# Reading a minibinder interface on a DUF192 protein

The target is a DUF192 domain-containing protein from Lentisphaerota, and the sequence may represent just one domain.

Target sequence: MKKILCLVLLLCLAGFAGEGKKARPQYWPLQIGEIFFARLELALNDSERSRGLMHRRELAEDQGMIFVFPQERVLRFWMKNTPLPLDVIFVNRQGVVVAAVHMPPEPPQQPGESDLEYESRLPTYSSGAAAQIAQELRSGMVSQLGLQAGDKISLDIEQLLSLINEE

The binder has 80 residues and starts as: GYFPEPEPDEEMDYDETIEELLEEAGDDEELLEKKIKKLKKKYSREQMINLFYRTAIWYDDNGNDPRLKLILKVLIKVLN

Co-folded model of the target and the binder:
């Protein structure tokens, strides 16, 4: 039994090592209060985080985006090229909400307006404290869920952080 | 989505640069433009764009100070 167990373990480890590459999931499922977000898109790299929900015209109640940062820091978001009104929730490494705010859309970039002129009139929305996760959700979700700073969200932060290493 | 917050730069201290612009030019637009054009000759376009974003953060965090708005205005003019 001991010799067979050692041989089986070696074969299993070799097989898993060869097949153990993580596939990036399409969505991150998350329960917050009474709402199950089955279709949170992931933003895991600089390009995805910058793009966010740009140009989106619709979000269902279970849709949104979860942003994962490699290091905890004060985060800033904006509504550049984002016609859909959103709420954003900032969460620290312990899963605690540090800020939750509404982000209304801004007038789109106008003819003759340079990129810097457009960007200069966009408000930024700060976490105000160190956060590692942000979630952009359908407008009204913060109110509907009764979310406020100090609330805890059940997130597997280590699993989320492990996804960044596959960039 | 995520705002393009500048990382620290070893050649250009953005915060120190903003402080010097405020102290040395204040609300004098003509002097401010002269100083920003001098910075543009010394630093890359990428560094100057990062100065713009860092100044925008300062503007948001410091009660919408009109002197910071003036720095943004002149940066836009010089950088187009």
């Amino acid at each position: 039994m001991k010799k067979i167990l050692c041989l089986v373990l070696l074969l299993c480890l070799a097989g898993f090592a060869g097949e153990g590459k993580k596939a990036r999931p399409q969505y991150w499922p998350l329960q917050i209060g009474e709402i199950f977000f089955a279709r949170l898109e992931l933003a895991l790299n600089d390009s995805e985080r910058s793009r966010g929900l740009m140009h989106r015209r619709e979000l269902a109640e279970d849709q949104g985006m979860i942003f994962v940062f490699p290091q905890e820091r004060v985060l800033r978001f904006w509504m550049k090229n984002t016609p859909l009104p959103l709420d954003v929730i900032f969460v620290n490494r312990q899963g605690v909400v540090v800020a939750a705010v509404h982000m209304p859309p801004e007038p789109p970039q106008q003819p003759g307006e340079s990129d810097l002129e457009y960007e200069s009139r966009l408000p930024t929305y700060s976490s105000g404290a160190a956060a590692q996760i942000a979630q952009e959700l359908r407008s009204g979700m913060v109110s509907q869920l009764g979310l406020q700073a100090g609330d805890k969200i059940s997130l597997d932060i280590e699993q989320l952080l492990s996804l960044i290493n596959e960039e | 989505g995520y705002f393009p917050e500048p990382e620290p730069d070893e050649e250009m201290d953005y915060d120190e640069t903003i402080e010097e612009l405020l102290e040395e030019a204040g609300d004098d637009e003509e002097l401010l433009e002269k100083k920003i054009k001098k910075l543009k000759k010394k630093y890359s376009r990428e560094q100057m764009i990062n100065l713009f974003y860092r100044t925008a953060i300062w503007y948001d965090d410091n009660g919408n100070d009109p002197r910071l708005k003036l720095i943004l205005k002149v940066l836009i003019k010089v950088l187009n």

The site on the target includes a stretch containing Arg76, Phe77 and Trp78, a helix carrying Leu116, Glu117, Glu119 and Ser120, and the loop leading to Thr124. All structures and binding outcomes here come from a model, and none has been measured.

Each design is made from, and compared with, the best design so far. Mutations are always in the binder.

## The helices and the C-terminus

What does L68A do, given that Leu68 in helix 4 has no steady contact with the target?

Prediction: A large loss. Ala68 makes no steady contact either, so the interface offers no explanation. The leucine may support the binder's own fold.

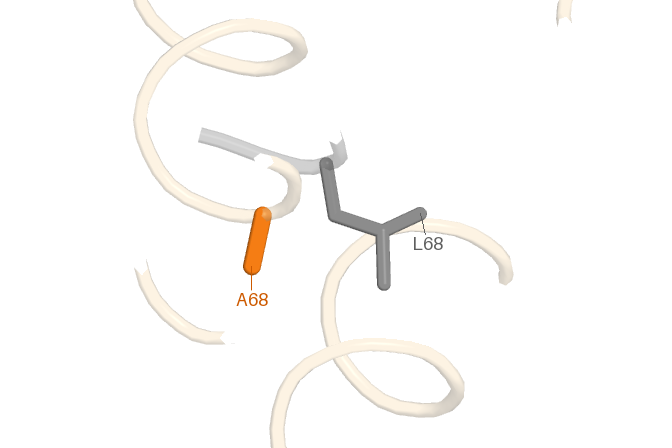
L68A has no target residue near enough to draw; close-ups show old side chains in gray, new ones in orange and target residues in blue. Only one of the repeated predictions is pictured each time, with dashes for its possible hydrogen bonds; a bond that most other predictions lack is treated as absent in the text.

Ile49 in helix 3 rests against target Leu116. How does I49E fare?

Prediction: The mutation is predicted to be neutral. Glu49 loses that hydrophobic contact, perhaps tolerably because other binder residues still cover Leu116.

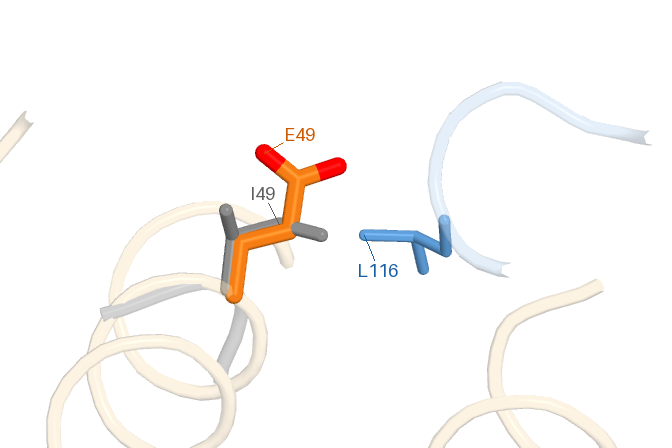
I49E beside target Leu116.

The terminal Asn80 only brushes target Ser114 and Leu116. What follows from N80D?

Prediction: Predicted affinity increases, and N80D is carried forward. Asp80 hydrogen-bonds to Ser114, which seems to outweigh the like charge of nearby target Glu117.

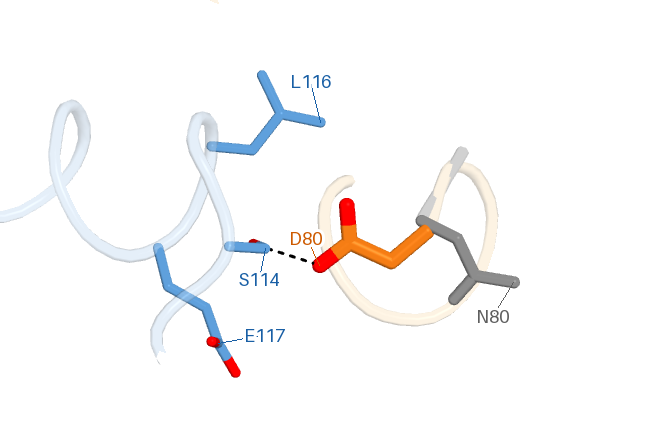
N80D with target Ser114, Leu116 and Glu117.

## The N-terminal loop

The backbone of Gly1 hydrogen-bonds to target Trp78 and Glu136. What is the effect of G1P?

Prediction: Essentially none. Pro1 keeps the backbone bond to Trp78 and lies against target Ser50, Arg51, Met54 and Trp78, but loses the bond to Glu136. These changes may cancel.

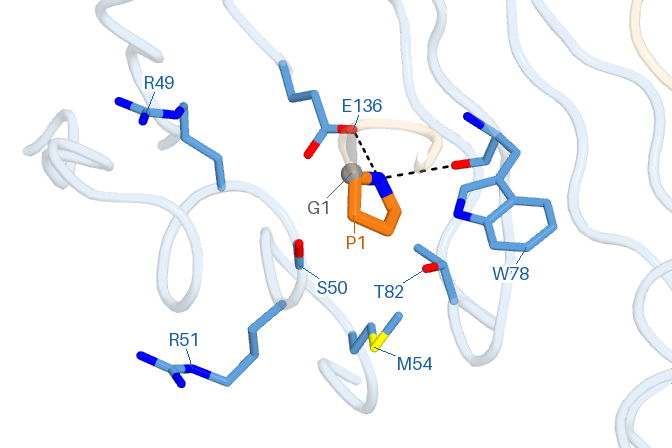
G1P with target residues including Ser50, Arg51, Met54, Trp78 and Glu136.

Phe3 makes a backbone hydrogen bond with target Arg76 and nestles among Arg76, Trp78 and Thr124. How does F3L compare?

Prediction: It is predicted to impair binding. Leu3 keeps the backbone bond but no longer reaches Thr124, and binder Pro4 leaves Trp78, although binder Glu5 gains a salt bridge to Arg76. Leucine probably fits this surface less well than a flat ring.

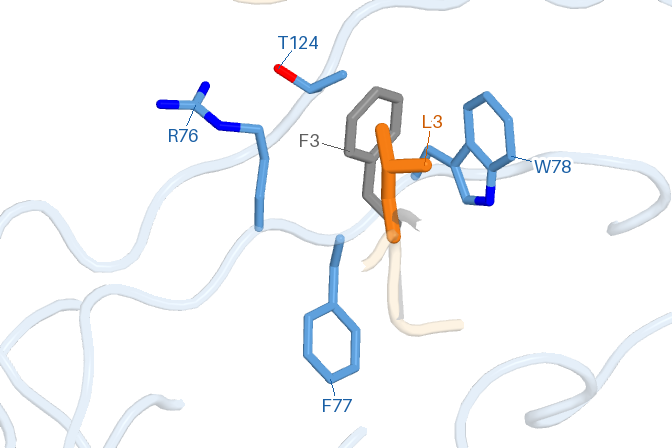
F3L with target Arg76, Phe77, Trp78 and Thr124.

## The helical face near target Ser120 and Thr124

Ala56 in helix 3 has no steady target contact. What happens with A56I?

Prediction: The predicted effect is positive, and A56I joins N80D in the best design so far. Ile56 only grazes target Glu119, Ser120 and Thr124. It may fill a gap or steady the binder's helices, but such light contacts do not settle the reason.

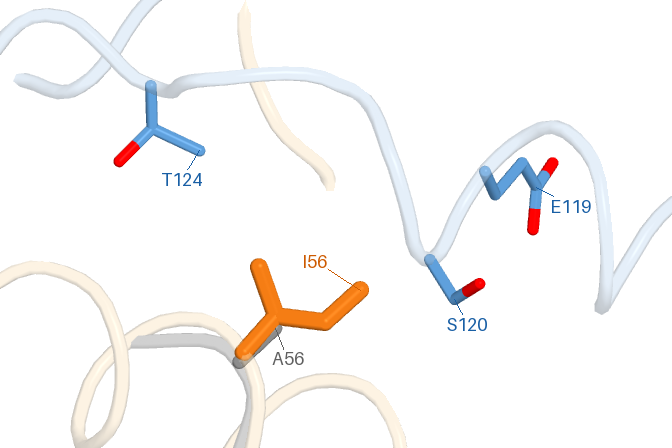
A56I with target Glu119, Ser120 and Thr124.

Asp60 in helix 3 hydrogen-bonds to both the backbone and side chain of target Thr124. What does D60N change?

Prediction: Predicted affinity holds steady. Asn60 keeps the bond to the backbone and leans on target Pro123 and Thr124, while binder Ile56 settles against target Ser120. The negative charge appears dispensable.

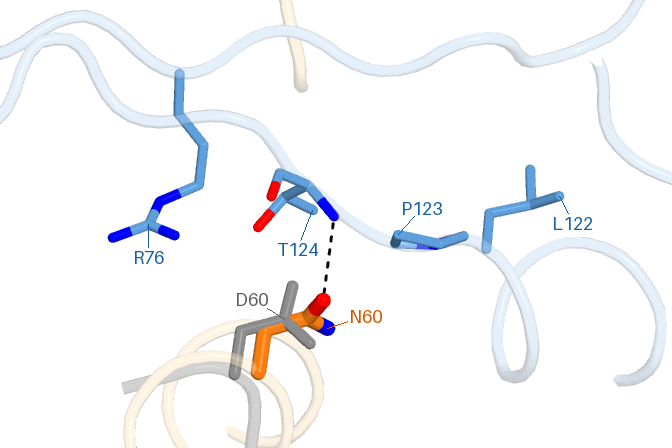
D60N with target Arg76, Leu122, Pro123 and Thr124.

And D60S, which replaces the same Thr124-bonding aspartate with a shorter side chain?

Prediction: This too is predicted to be neutral. Ser60 preserves the hydrogen bonds to Thr124, and Ile56 again meets Ser120. A small polar group seems sufficient.

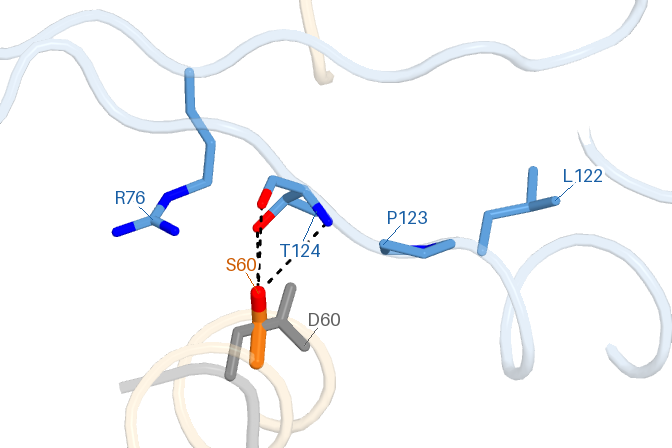
D60S with target Arg76, Leu122, Pro123 and Thr124.

Leu72 in helix 4 makes only glancing contact with target Ser120. What comes of L72M?

Prediction: No clear gain or loss is predicted. Flexible Met72 sits more fully against Ser120, but covering this small polar residue apparently adds little.

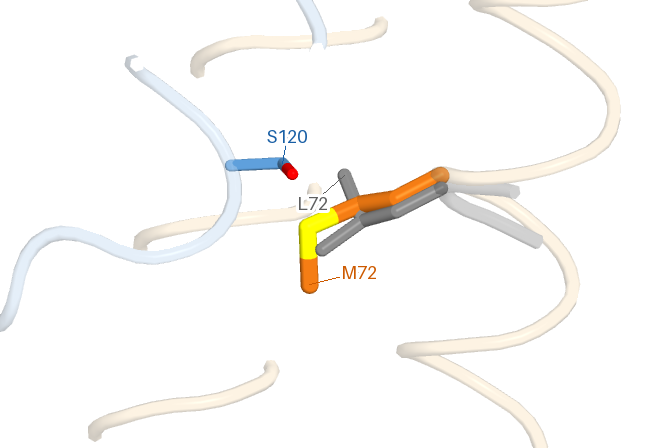
L72M beside target Ser120.

## Around target Trp78 and the acidic helix

Phe3 lies against target Arg76, Phe77, Trp78 and Thr124. How does F3E fare?

Prediction: It is predicted to be strongly deleterious. Glu3 keeps these neighbours and the backbone bond to Arg76, and adds a hydrogen bond to Thr124. Elsewhere, binder Tyr2 gains a bond to target Arg73, but binder Asp60 loses its bond to the Thr124 backbone and binder Phe52 leaves target Glu119. Placing a charge against aromatic residues likely adds to the cost of losing the ring.

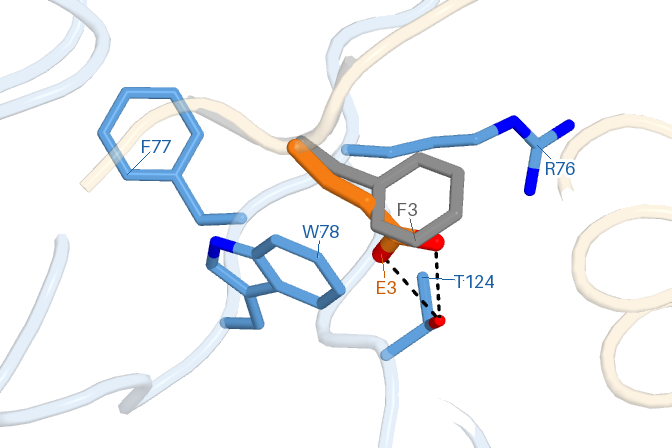
F3E with target Arg76, Phe77, Trp78 and Thr124.

Asp80 hydrogen-bonds to target Ser114, close to target Glu117. What does D80E do?

Prediction: The predicted effect is negligible. Glu80 keeps the bond and the nearby like charge, and also touches target Leu116. Either acid seems able to partner Ser114.

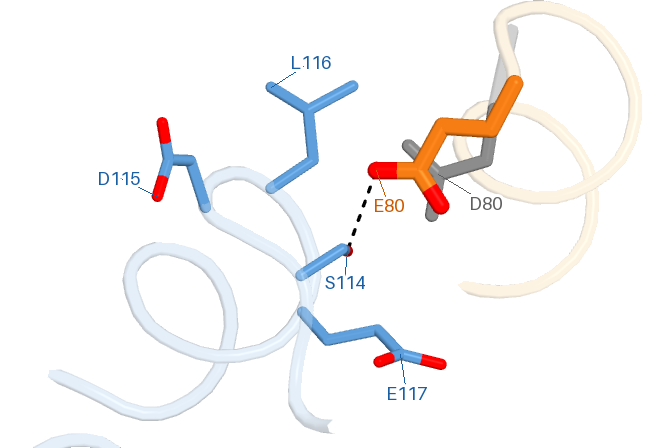
D80E with target Ser114, Asp115, Leu116 and Glu117.

Tyr53 in helix 3 rests against target Glu119 and hydrogen-bonds to it. What is the result of Y53F?

Prediction: Predicted affinity is about the same. Phe53 stays against Glu119 without the bond, suggesting that the hydroxyl contributes little.

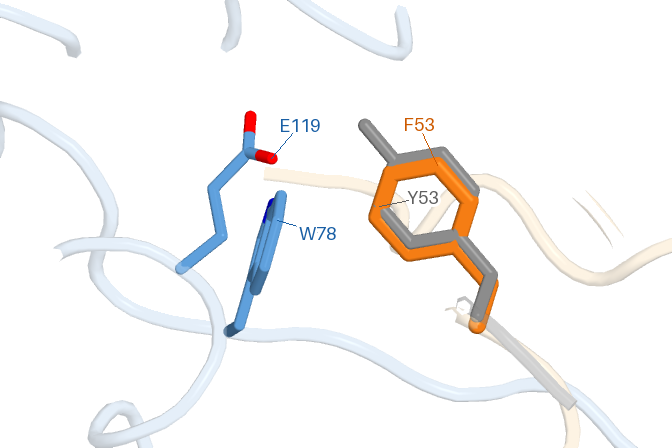
Y53F with target Trp78 and Glu119.

## Along the N-terminal loop

How does F3I affect the position where Phe3 meets target Arg76, Phe77, Trp78 and Thr124?

Prediction: The predicted effect is strongly negative. Ile3 retains those partners, but binder Pro4, Glu7 and Phe52 lose contact with target Trp78, Arg73 and Glu119, respectively. Its branched shape may shift the loop. Together with leucine and glutamate, it suggests that the aromatic ring matters beyond hydrophobicity alone.

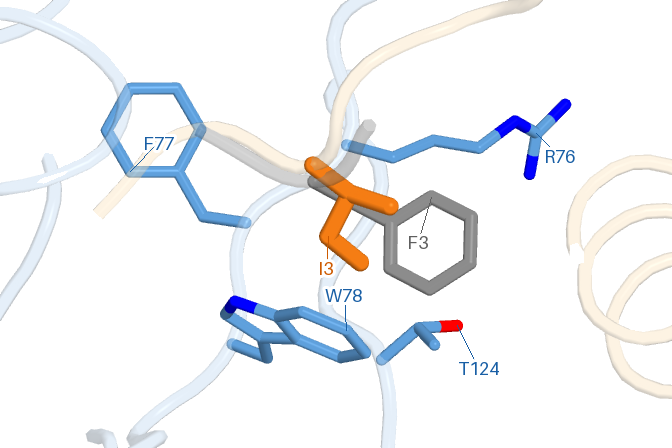
F3I with target Arg76, Phe77, Trp78 and Thr124.

Glu7 forms a salt bridge with target Arg73. What happens with E7L?

Prediction: A neutral outcome. Leu7 merely skims Arg73. The salt bridge may be worth little because water competes for both charges.

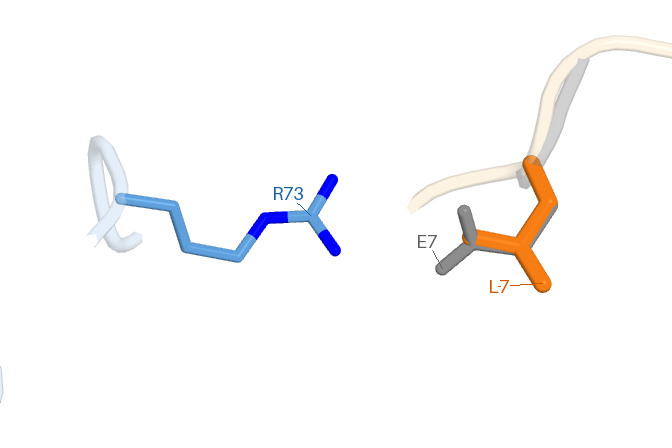
E7L beside target Arg73.

Pro4 sits against target Trp78. How does P4L compare?

Prediction: Predicted binding is little changed. Leu4 leaves Trp78 and lightly touches target Asp46 and Ser50. Binder Phe3 and Phe52 lose contact with target Phe77 and Glu119, respectively, while a new salt bridge from binder Glu5 to target Arg76 may compensate.

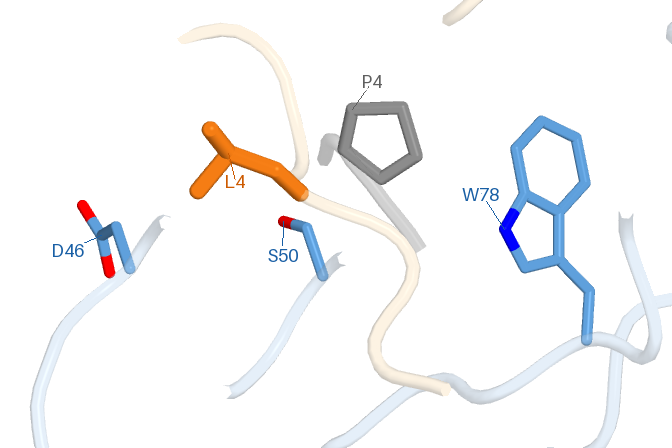
P4L with target Asp46, Ser50 and Trp78.

Gly1 still bonds through its backbone to target Trp78 and Glu136. What does G1P do now that A56I is present?

Prediction: It is again predicted to be neutral. Pro1 keeps the Trp78 backbone bond and contacts target Ser50, Met54 and Trp78, plausibly offsetting the lost bond to Glu136.

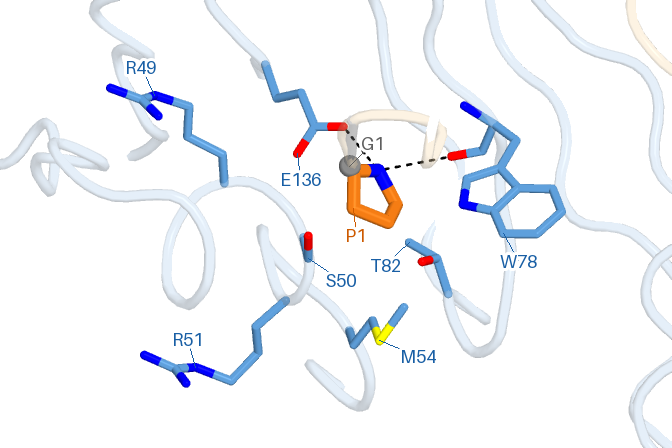
G1P with target residues including Ser50, Met54, Trp78 and Glu136.

## The patch around target Leu116

Ile76 in helix 4 presses against target Leu116 and Glu117. What follows from I76G?

Prediction: Predicted affinity decreases. Gly76 scarcely reaches Leu116. Removing the side chain probably uncovers hydrophobic surface, and glycine may also loosen the helix.

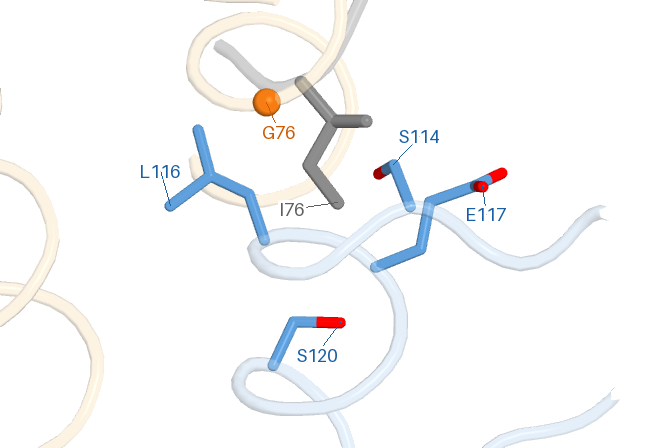
I76G with target Ser114, Leu116, Glu117 and Ser120.

## What this target wants

The best design overall is A56I+N80D, with a large predicted gain over the start and a confidently modelled interface.

Its sequence is: GYFPEPEPDEEMDYDETIEELLEEAGDDEELLEKKIKKLKKKYSREQMINLFYRTIIWYDDNGNDPRLKLILKVLIKVLD

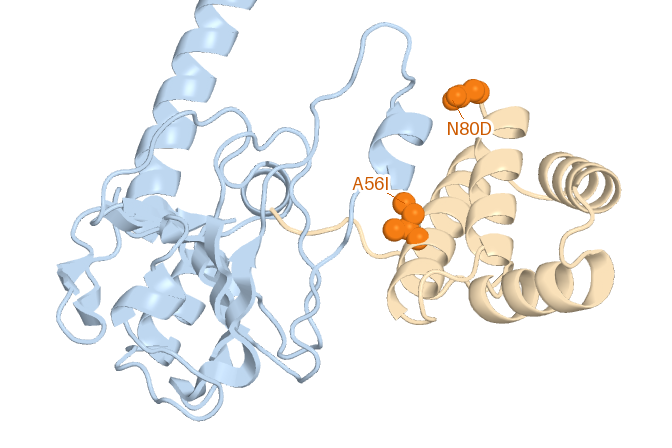
The final complex, with the target in pale blue, the binder in pale orange and the side chains of A56I+N80D as orange spheres.

The predictions favor an N-terminal loop whose first residues pair through their backbones with target Trp78, Arg49 and Arg76. Phenylalanine is preferred at binder position 3, against target Arg76, Phe77, Trp78 and Thr124. Binder Tyr2 also contacts target Phe69 and Phe77, though it is never varied.

On the binder's helical face, they favor a hydrophobic side chain at 76 against target Leu116, which binder Phe52 and Leu79 also cover. They prefer isoleucine to alanine at 56, and aspartate or glutamate at 80 to bond with target Ser114. Position 60 accepts aspartate, asparagine or serine, each bonding to target Thr124. Positions 1, 4, 7, 49, 53 and 72 tolerate the single mutations tried, without predicted benefit.

The predictions argue against leucine, isoleucine or glutamate at 3, glycine at 76, and alanine at 68, even though Leu68 has no steady contact with the target.